# Nanobody swaps against a YqcC family protein

The target is a YqcC family protein from Enterobacteriaceae: MQMSIHNQVRRSLQAIEQSMRDLALWQAGPPEPEAFSSTEPFCIDSMSAEAWLQWVFLPRMYALLDAEA

The starting nanobody, numbered sequentially along its chain: DVQLVESGGGLVQPGGSLRLSCAASGRTISGYTMGWFRQAPGKAREFVVAIHYTGITKDAVSLEGRFTISRDNAKNTVYLQINSLRPEDTAVYYCASRFVSPRYKWDDEDDYDYWGQGTLVTVSS

Here is the predicted structure of the unmutated complex.
């Protein structure tokens, strides 16, 4: 059965989230607002890679899907 | 806590353009989803446009792309550009903010924690 690209992407994002939880990389709360001021790739100067995935990458992808819906 | 003050409202003619400003203080708006809402006399407040803290924008489809949000983190300010103004755009325009949230739904006024006092835009009939 062929799912829409929108649904396929959403399922992949959910799988990334679940993998992070399974690996104990999912944090309970976000970084301080100033961490989001970074102009560097992946916010390398202001947050860890796992924080970037949880609080920047995944939310941006979900926002993109939501805005296109 | 973030404090928001809107400005730039006033009387304009149909077909004109207007830019509203929302100056934030207390905290950087980095990490905040920022939205514009409006309330016409006698009507419920409605969503106009928002910018997610990750940079993605979403506008109300019924407004036909006439409303554009932008942010300037260096000035800690958000803008609303309104083009092709119509009499039905007459309303009090509100700026609102919400810090990082697991929810990605951002066209619902109930998701916003901090609100400005509003600025009145009147489009002459």
């Amino acid at each position: 059965m062929q799912m829409s690209i929108h649904n396929q992407v959403r399922r992949s994002l959910q799988a990334i989230e679940q993998s992070m939880r399974d690996l104990a990389l999912w944090q309970a709360g976000p970084p301080e607002p100033e961490a989001f001021s970074s102009t560097e790739p992946f916010c390398i100067d202001s947050m860890s890679a796992e924080a970037w995935l949880q609080w920047v990458f995944l939310p941006r992808m979900y926002a993109l899907l939501d805005a296109e819906a | 806590d973030v404090q928001l003050v809107e400005s730039g409202g006033g009387l304009v003619q149909p077909g004109g353009s207007l830019r509203l400003s929302c100056a934030a203080s207390g905290r950087t708006i980095s990490g905040y989803t920022m939205g514009w809402f409006r309330q016409a006399p006698g009507k419920a407040r409605e969503f106009v446009v928002a910018i997610h803290y990750t940079g993605i924008t979403k506008d109300a489809v019924s407004l036909e792309g006439r409303f554009t949000i932008s942010r300037d983190n260096a000035k800690n300010t958000v803008y609303l550009q309104i083009n092709s103004l119509r009499p039905e755009d007459t309303a009090v325009y509100y700026c609102a903010s919400r810090f990082v949230s697991p929810r990605y739904k951002w066209d619902d006024e109930d998701d916003y924690d901090y609100w400005g006092q509003g600025t009145l835009v009147t489009v002459s009939s």

All structures and effects described here are computed predictions, not measurements, and real binding may differ.

## CDR3 side chains

The first mutant carries Y104H in CDR3, and the modelled interface is essentially unchanged. Neither tyrosine nor histidine holds a steady contact with the target, so the swap trades one idle ring for another. The starting design remains the best design so far.

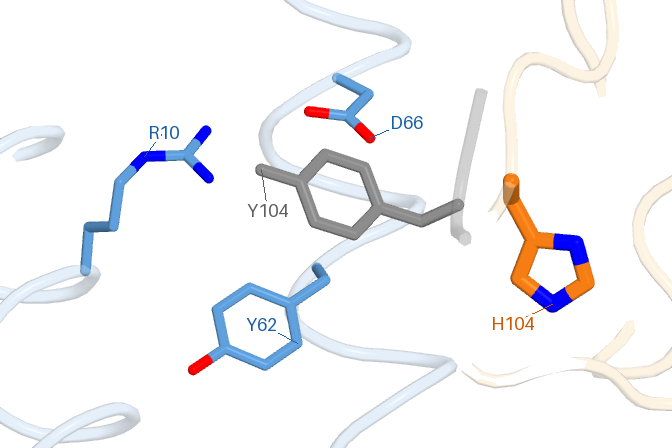
Y104H with target residues R10, Y62 and D66, showing the old side chain in gray, the new one in orange and the target in blue. Only one of the repeated predictions is pictured each time, with dashes for its possible hydrogen bonds; the text follows the consensus of the predictions, so the two can differ.

With V100A, also in CDR3, the modelled interface holds level. Valine lies against the target's P30, F36 and W55, whereas the shorter alanine reaches only F36. The binder's R27 also loses its salt bridge to target E34. The contacts don't explain why these losses cost so little, and valine stays.

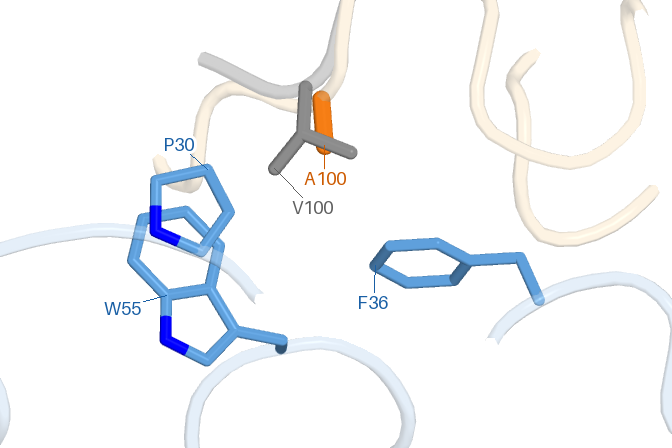
V100A with target residues P30, F36 and W55.

## CDR1 beside target P33 and F36

G31V makes the modelled interface deteriorate sharply. Glycine only grazes the target's P33 and F36, and valine packs against both, but the binder's R27 comes away from target E32, P33 and E34. A branched side chain may be too bulky here, gaining its contacts by displacing the loop.

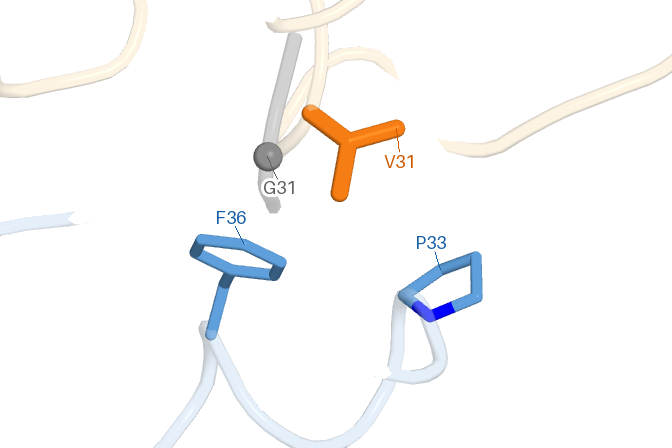
G31V with target residues P33 and F36.

The next mutant pairs S30T with G31N, and the modelled interface deteriorates badly. Serine 30 rests on the target's F36 and S37 and hydrogen-bonds to S37, while threonine makes no lasting contact. Asparagine 31 meets F36, but the binder's R27 and T28 leave target P33, and R27 loses its salt bridge to E32. Either enlargement could be unseating CDR1, and neither is kept.

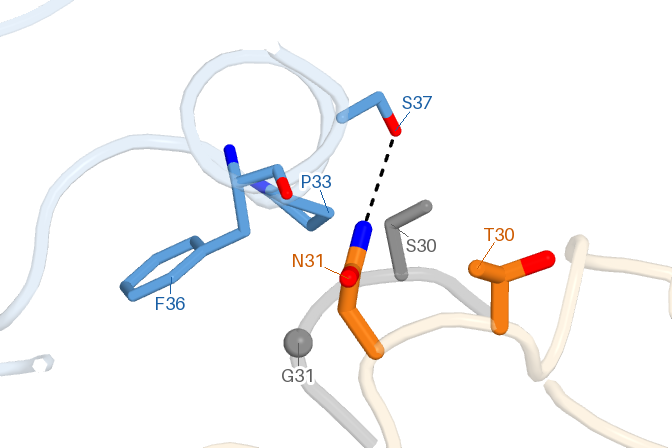
S30T and G31N with target residues P33, F36 and S37.

## CDR2 and CDR3 along the target's 55–67 stretch

After I56V in CDR2, the modelled interface is much as before. Valine is a carbon shorter than isoleucine, yet it covers the same target residues, R60, A63 and L64. Either branched hydrocarbon seems to suit this helical surface, and isoleucine is retained.

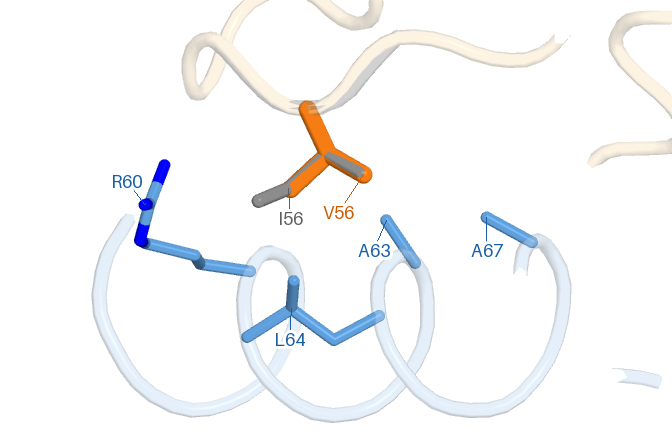
I56V with target residues R60, A63, L64 and A67.

Y104G likewise leaves the modelled interface about where it was. Glycine, like tyrosine, has no steady partner on the target, which suggests that the ring contributes little. The starting design is still the best design so far.

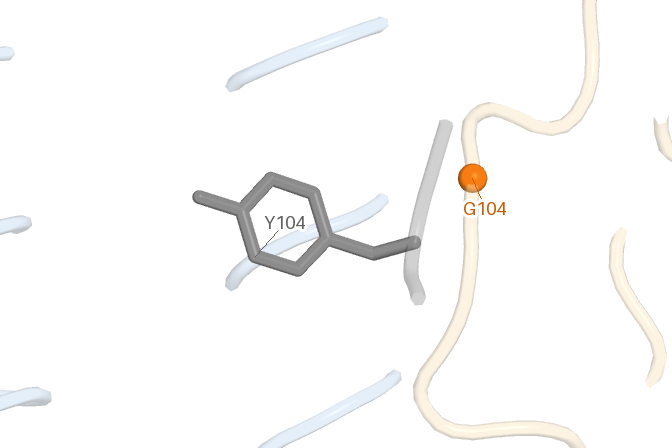
Y104G, with the old binder laid onto the new pose and no target residue near enough to draw.

The modelled interface deteriorates with T54S in CDR2. Threonine nestles against the target's V56, P59 and R60, with a backbone hydrogen bond to R60. Serine keeps its hold on R60 but loses V56 and P59. Farther along, the binder's K58 parts from target A67, and its W106 from target A63. Threonine's methyl group probably helps seat the loop on the helix, and it stays.

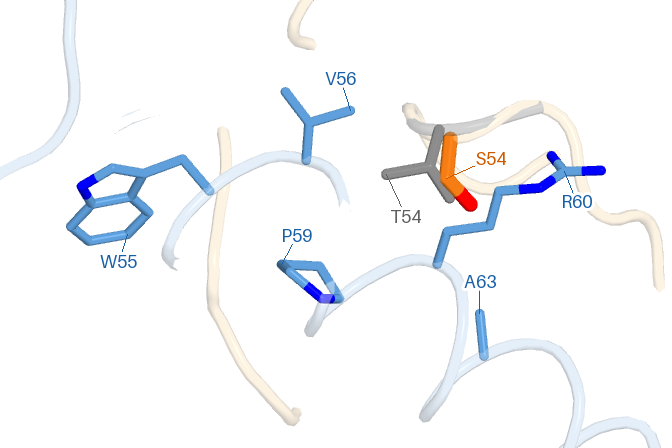
T54S with target residues W55, V56, P59, R60 and A63.

## CDR1 and its neighbouring loops

When G31A and Y104N are made together, the modelled interface improves. Alanine turns glycine's glancing touch into packing on the target's P33 and F36, and asparagine 104 hydrogen-bonds to target D66, where tyrosine had no steady partner. A methyl group may fill the space at 31 without the crowding suspected for valine, though the swaps cannot be credited separately.

The binder's R27 lets go of target E32 and P33, and its T28 of target E34, so those contacts appear dispensable. This mutant becomes the best design so far.

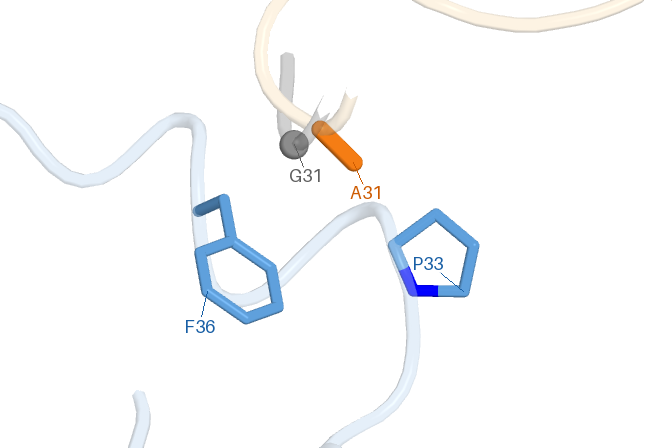
G31A with target residues P33 and F36.

Prolines enter CDR1 and CDR2 as T28P and H52P, and the modelled interface deteriorates severely. Before the swaps, T28 sits on the target's P33, and H52 on its P59 and A63. Afterwards the nanobody cannot be placed with confidence, so no new contacts can be read. Proline restricts the backbone and lacks an amide hydrogen, which could distort either loop. Both swaps are dropped.

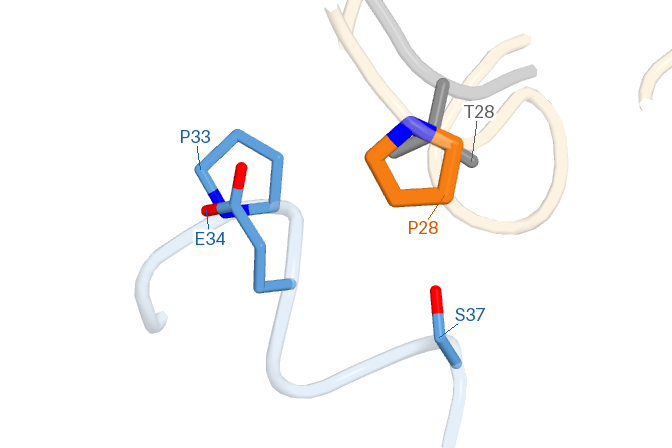
T28P with target residues P33, E34 and S37.

V100A is now made on the design carrying A31 and N104, and the modelled interface deteriorates steeply. As before, alanine keeps the target's F36 and gives up P30 and W55. The local loss is the same as in the starting design, so it does not explain the different outcome. Perhaps the nanobody leans more on this hydrophobic patch now that R27 has disengaged. A swap tolerated in one background can be costly in another, and valine stays.

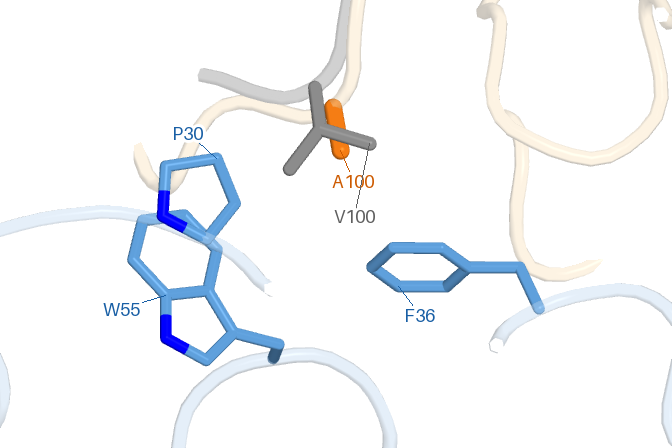
V100A with target residues P30, F36 and W55.

With R27S in CDR1, the modelled interface improves. By this point the arginine has no stable contact with the target, and serine merely brushes target P33. So light a touch hardly accounts for the gain, but shedding a long, charged, unpartnered side chain may let the loop settle. The best design so far now carries S27, A31 and N104.

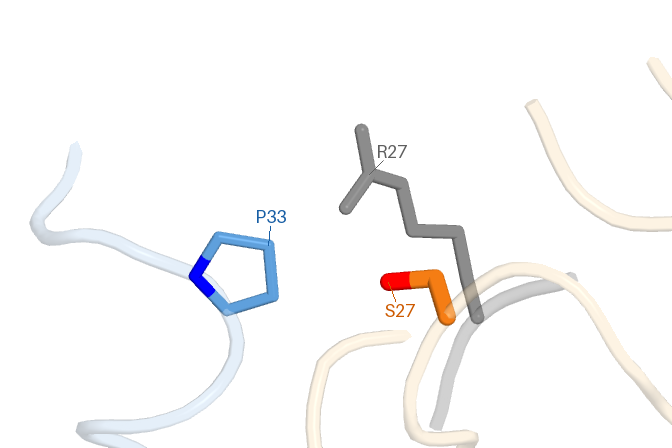
R27S with target residue P33.

## CDR1 and CDR2 together

Two glutamates, S30E and I56E, make the modelled interface deteriorate greatly. Serine 30 had been against the target's F36 and S37, and isoleucine 56 against its R60, A63 and L64. The mutant has no reliable pose. Although target R60 offers an opposite charge, both sites involve nonpolar packing, and burying a carboxylate at either is likely to be costly. Neither swap is adopted.

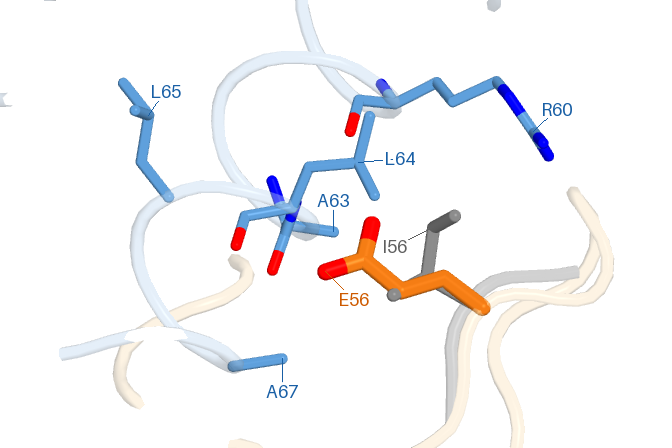
I56E with target residues R60, A63, L64, L65 and A67, the mutant laid onto the earlier design's pose.

For S30F with G55F, the modelled interface again deteriorates by a wide margin. Phenylalanine 30 contacts the target's F36 and S37 just as serine does, and phenylalanine 55 only skims target R60, as glycine does. Meanwhile the binder's T28 loses the hydrogen bond it makes to target S37 in the best design so far, and its T54 slips off target V56 and P59. The rings find no new partners and may push their neighbours out of place, so they are set aside.

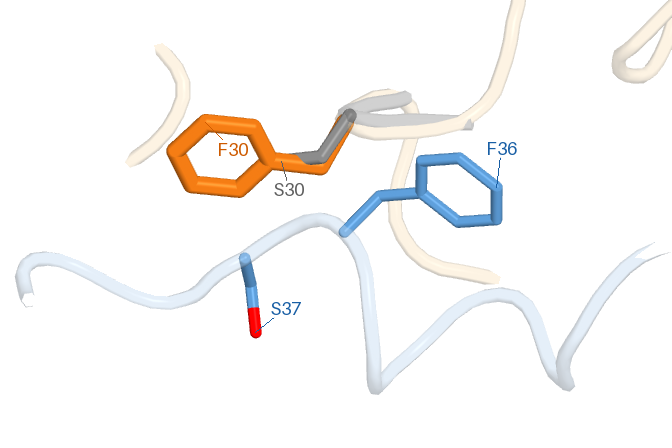
S30F with target residues F36 and S37.

## The start of CDR1

S27M and T28P come next, and the modelled interface deteriorates heavily. Methionine loses serine's faint touch on target P33. Proline 28 still lies on P33, but has no hydroxyl for threonine's hydrogen bond to target S37. The binder's S30 leaves S37 too, and bonds to the backbone of target F36. A weakened hold on S37 is a plausible cause, though either swap could be responsible, and S27 and T28 remain.

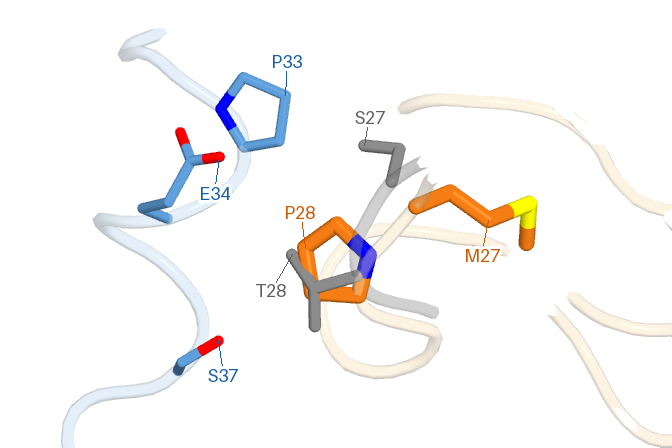
S27M and T28P with target residues P33, E34 and S37.

Under S27D alone, the modelled interface deteriorates markedly. Aspartate grazes target P33 much as serine does, but the neighbouring residues suffer: the binder's T28 loses P33 and its hydrogen bond to target S37, and its S30 comes off target F36. Repulsion from the target's acidic E32 and E34 may shift the loop. Among the residues tried at 27, small, neutral serine fares best and is kept.

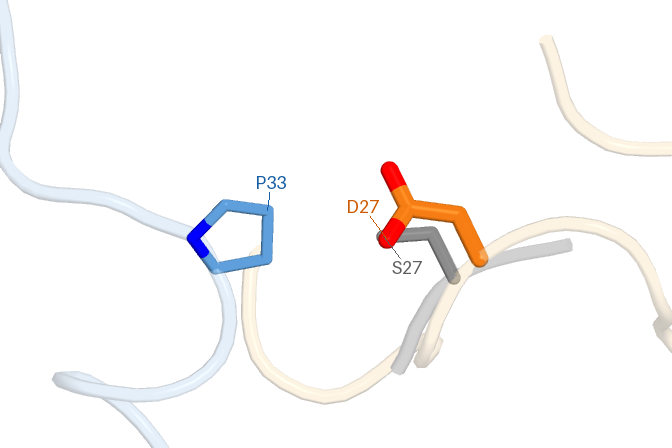
S27D with target residue P33.

## CDR3 and the adjoining loops

The modelled interface improves with F99L and D107G, both in CDR3. Phenylalanine 99 packs against the target's P30 and P33, while leucine barely reaches P33. Position 107 has no steady target contact as either aspartate or glycine. The new contact comes from the binder's P102, which settles onto target W55. A smaller side chain at 99 or a more flexible backbone at 107 might let the loop bring this proline against the indole ring. Both swaps pass into the best design so far.

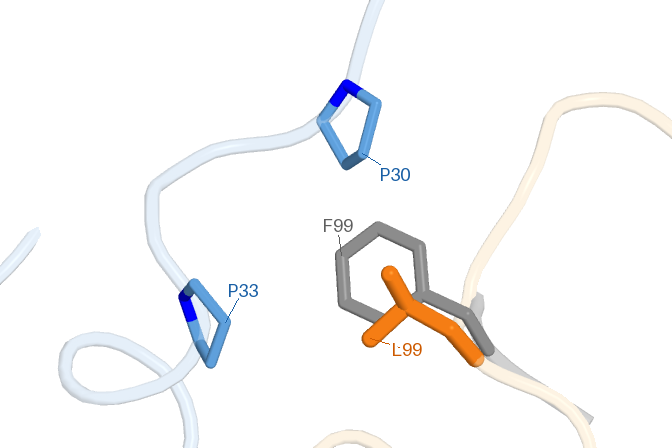
F99L with target residues P30 and P33.

Combining A31Y in CDR1 with W106F in CDR3 causes the modelled interface to deteriorate drastically. Alanine had fitted against the target's P33 and F36, and tryptophan had covered its A63 and A67, but the mutant's placement is too uncertain to assign contacts. Tyrosine is probably too large for a site where valine already fared poorly, although the smaller ring at 106 could also contribute. Both are discarded.

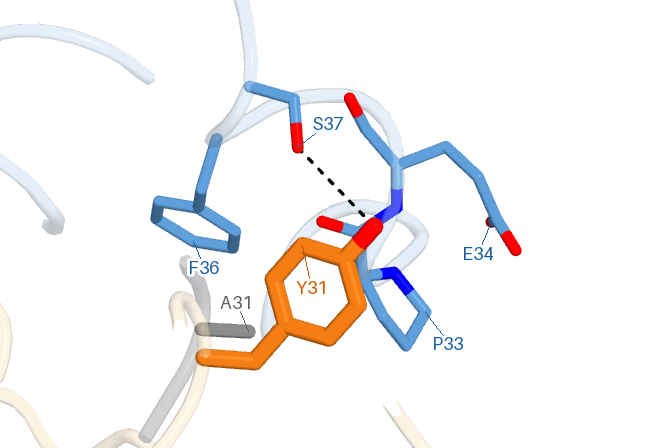
A31Y with target residues P33, E34, F36 and S37.

## CDR2 and CDR1 at their packing sites

I56Q is made by itself, and the modelled interface deteriorates substantially. Isoleucine's packing on the target's R60, A63 and L64 gives way to a complex with no dependable pose. Since valine was tolerated and glutamine carries no charge, the site appears to need a nonpolar side chain, and even a neutral amide suits it poorly. Isoleucine stays.

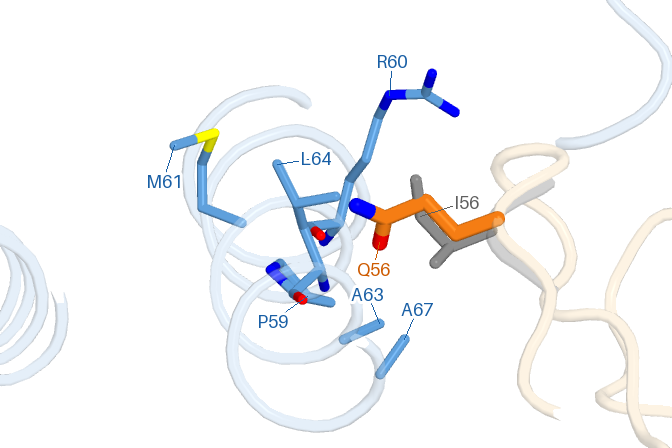
I56Q with target residues P59, R60, M61, A63, L64 and A67, the mutant laid onto the earlier design's pose.

With A31Q and G55D, the modelled interface deteriorates strongly. Alanine 31 had packed on the target's P33 and F36, and glycine 55 had just brushed its R60. No trustworthy pose emerges, so there is no evidence that the aspartate pairs with R60. Glutamine may overfill the space at 31, or the CDR2 turn may need glycine's backbone freedom. Neither swap is carried forward.

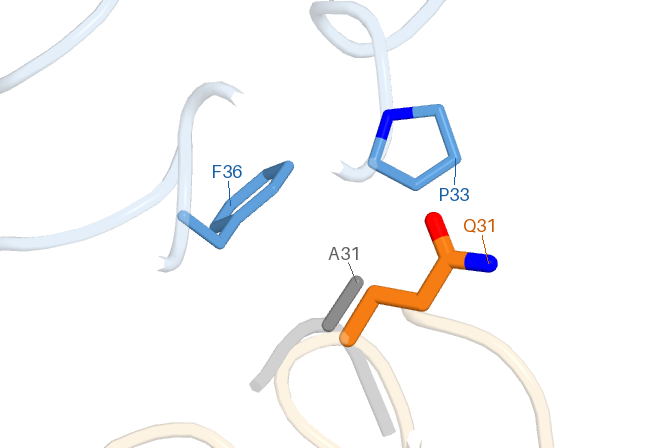
A31Q with target residues P33 and F36.

## What the target wants from a binder

The best design overall carries R27S, G31A, F99L, Y104N and D107G. Its modelled interface is confidently placed and greatly improved over the start.

Its sequence is: DVQLVESGGGLVQPGGSLRLSCAASGSTISAYTMGWFRQAPGKAREFVVAIHYTGITKDAVSLEGRFTISRDNAKNTVYLQINSLRPEDTAVYYCASRLVSPRNKWGDEDDYDYWGQGTLVTVSS

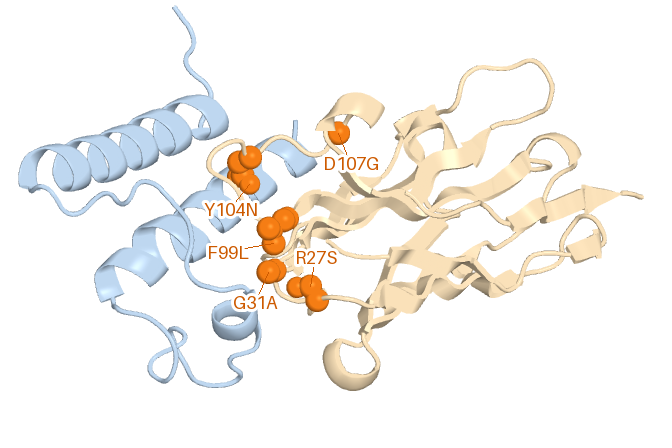
The whole final complex, with the target in pale blue, the binder in pale orange and the side chains that differ from the start as orange spheres.

The predictions favor close, mostly nonpolar packing on two adjoining parts of the target. Around target P30, P33, F36 and S37, they favor small CDR1 residues: neutral serine at 27, threonine at 28 to hydrogen-bond with S37, serine at 30 and alanine at 31. The binder's V100 spans target P30, F36 and W55, and its P102 adds packing on W55. The binder's Y53, never swapped, links the two parts by lying on target F36, W55 and P59 and hydrogen-bonding to the W55 backbone.

Along the target's helical surface from V56 to A67, the predictions favor threonine at binder position 54, with its methyl group and backbone bond to target R60, and a branched hydrophobic residue at 56. The binder's H52, K58 and W106 complete the packing on target P59, A63 and A67, though none was tested alone. L99, N104 and G107 each arrived in a paired swap, and none holds a steady contact in the final model, so their individual value is uncertain.

The predictions argue against aspartate at 27, anything larger than alanine at 31, a polar side chain at 56, and trimming T54 or, in the improved background, V100. Larger residues at 30, replacements for G55 and prolines at 28 or 52 also look unfavorable, but were seen only in pairs. The starting salt bridges to target E32 and E34 appear unnecessary, and a new contact seems worthwhile only if the rest of the interface stays well seated.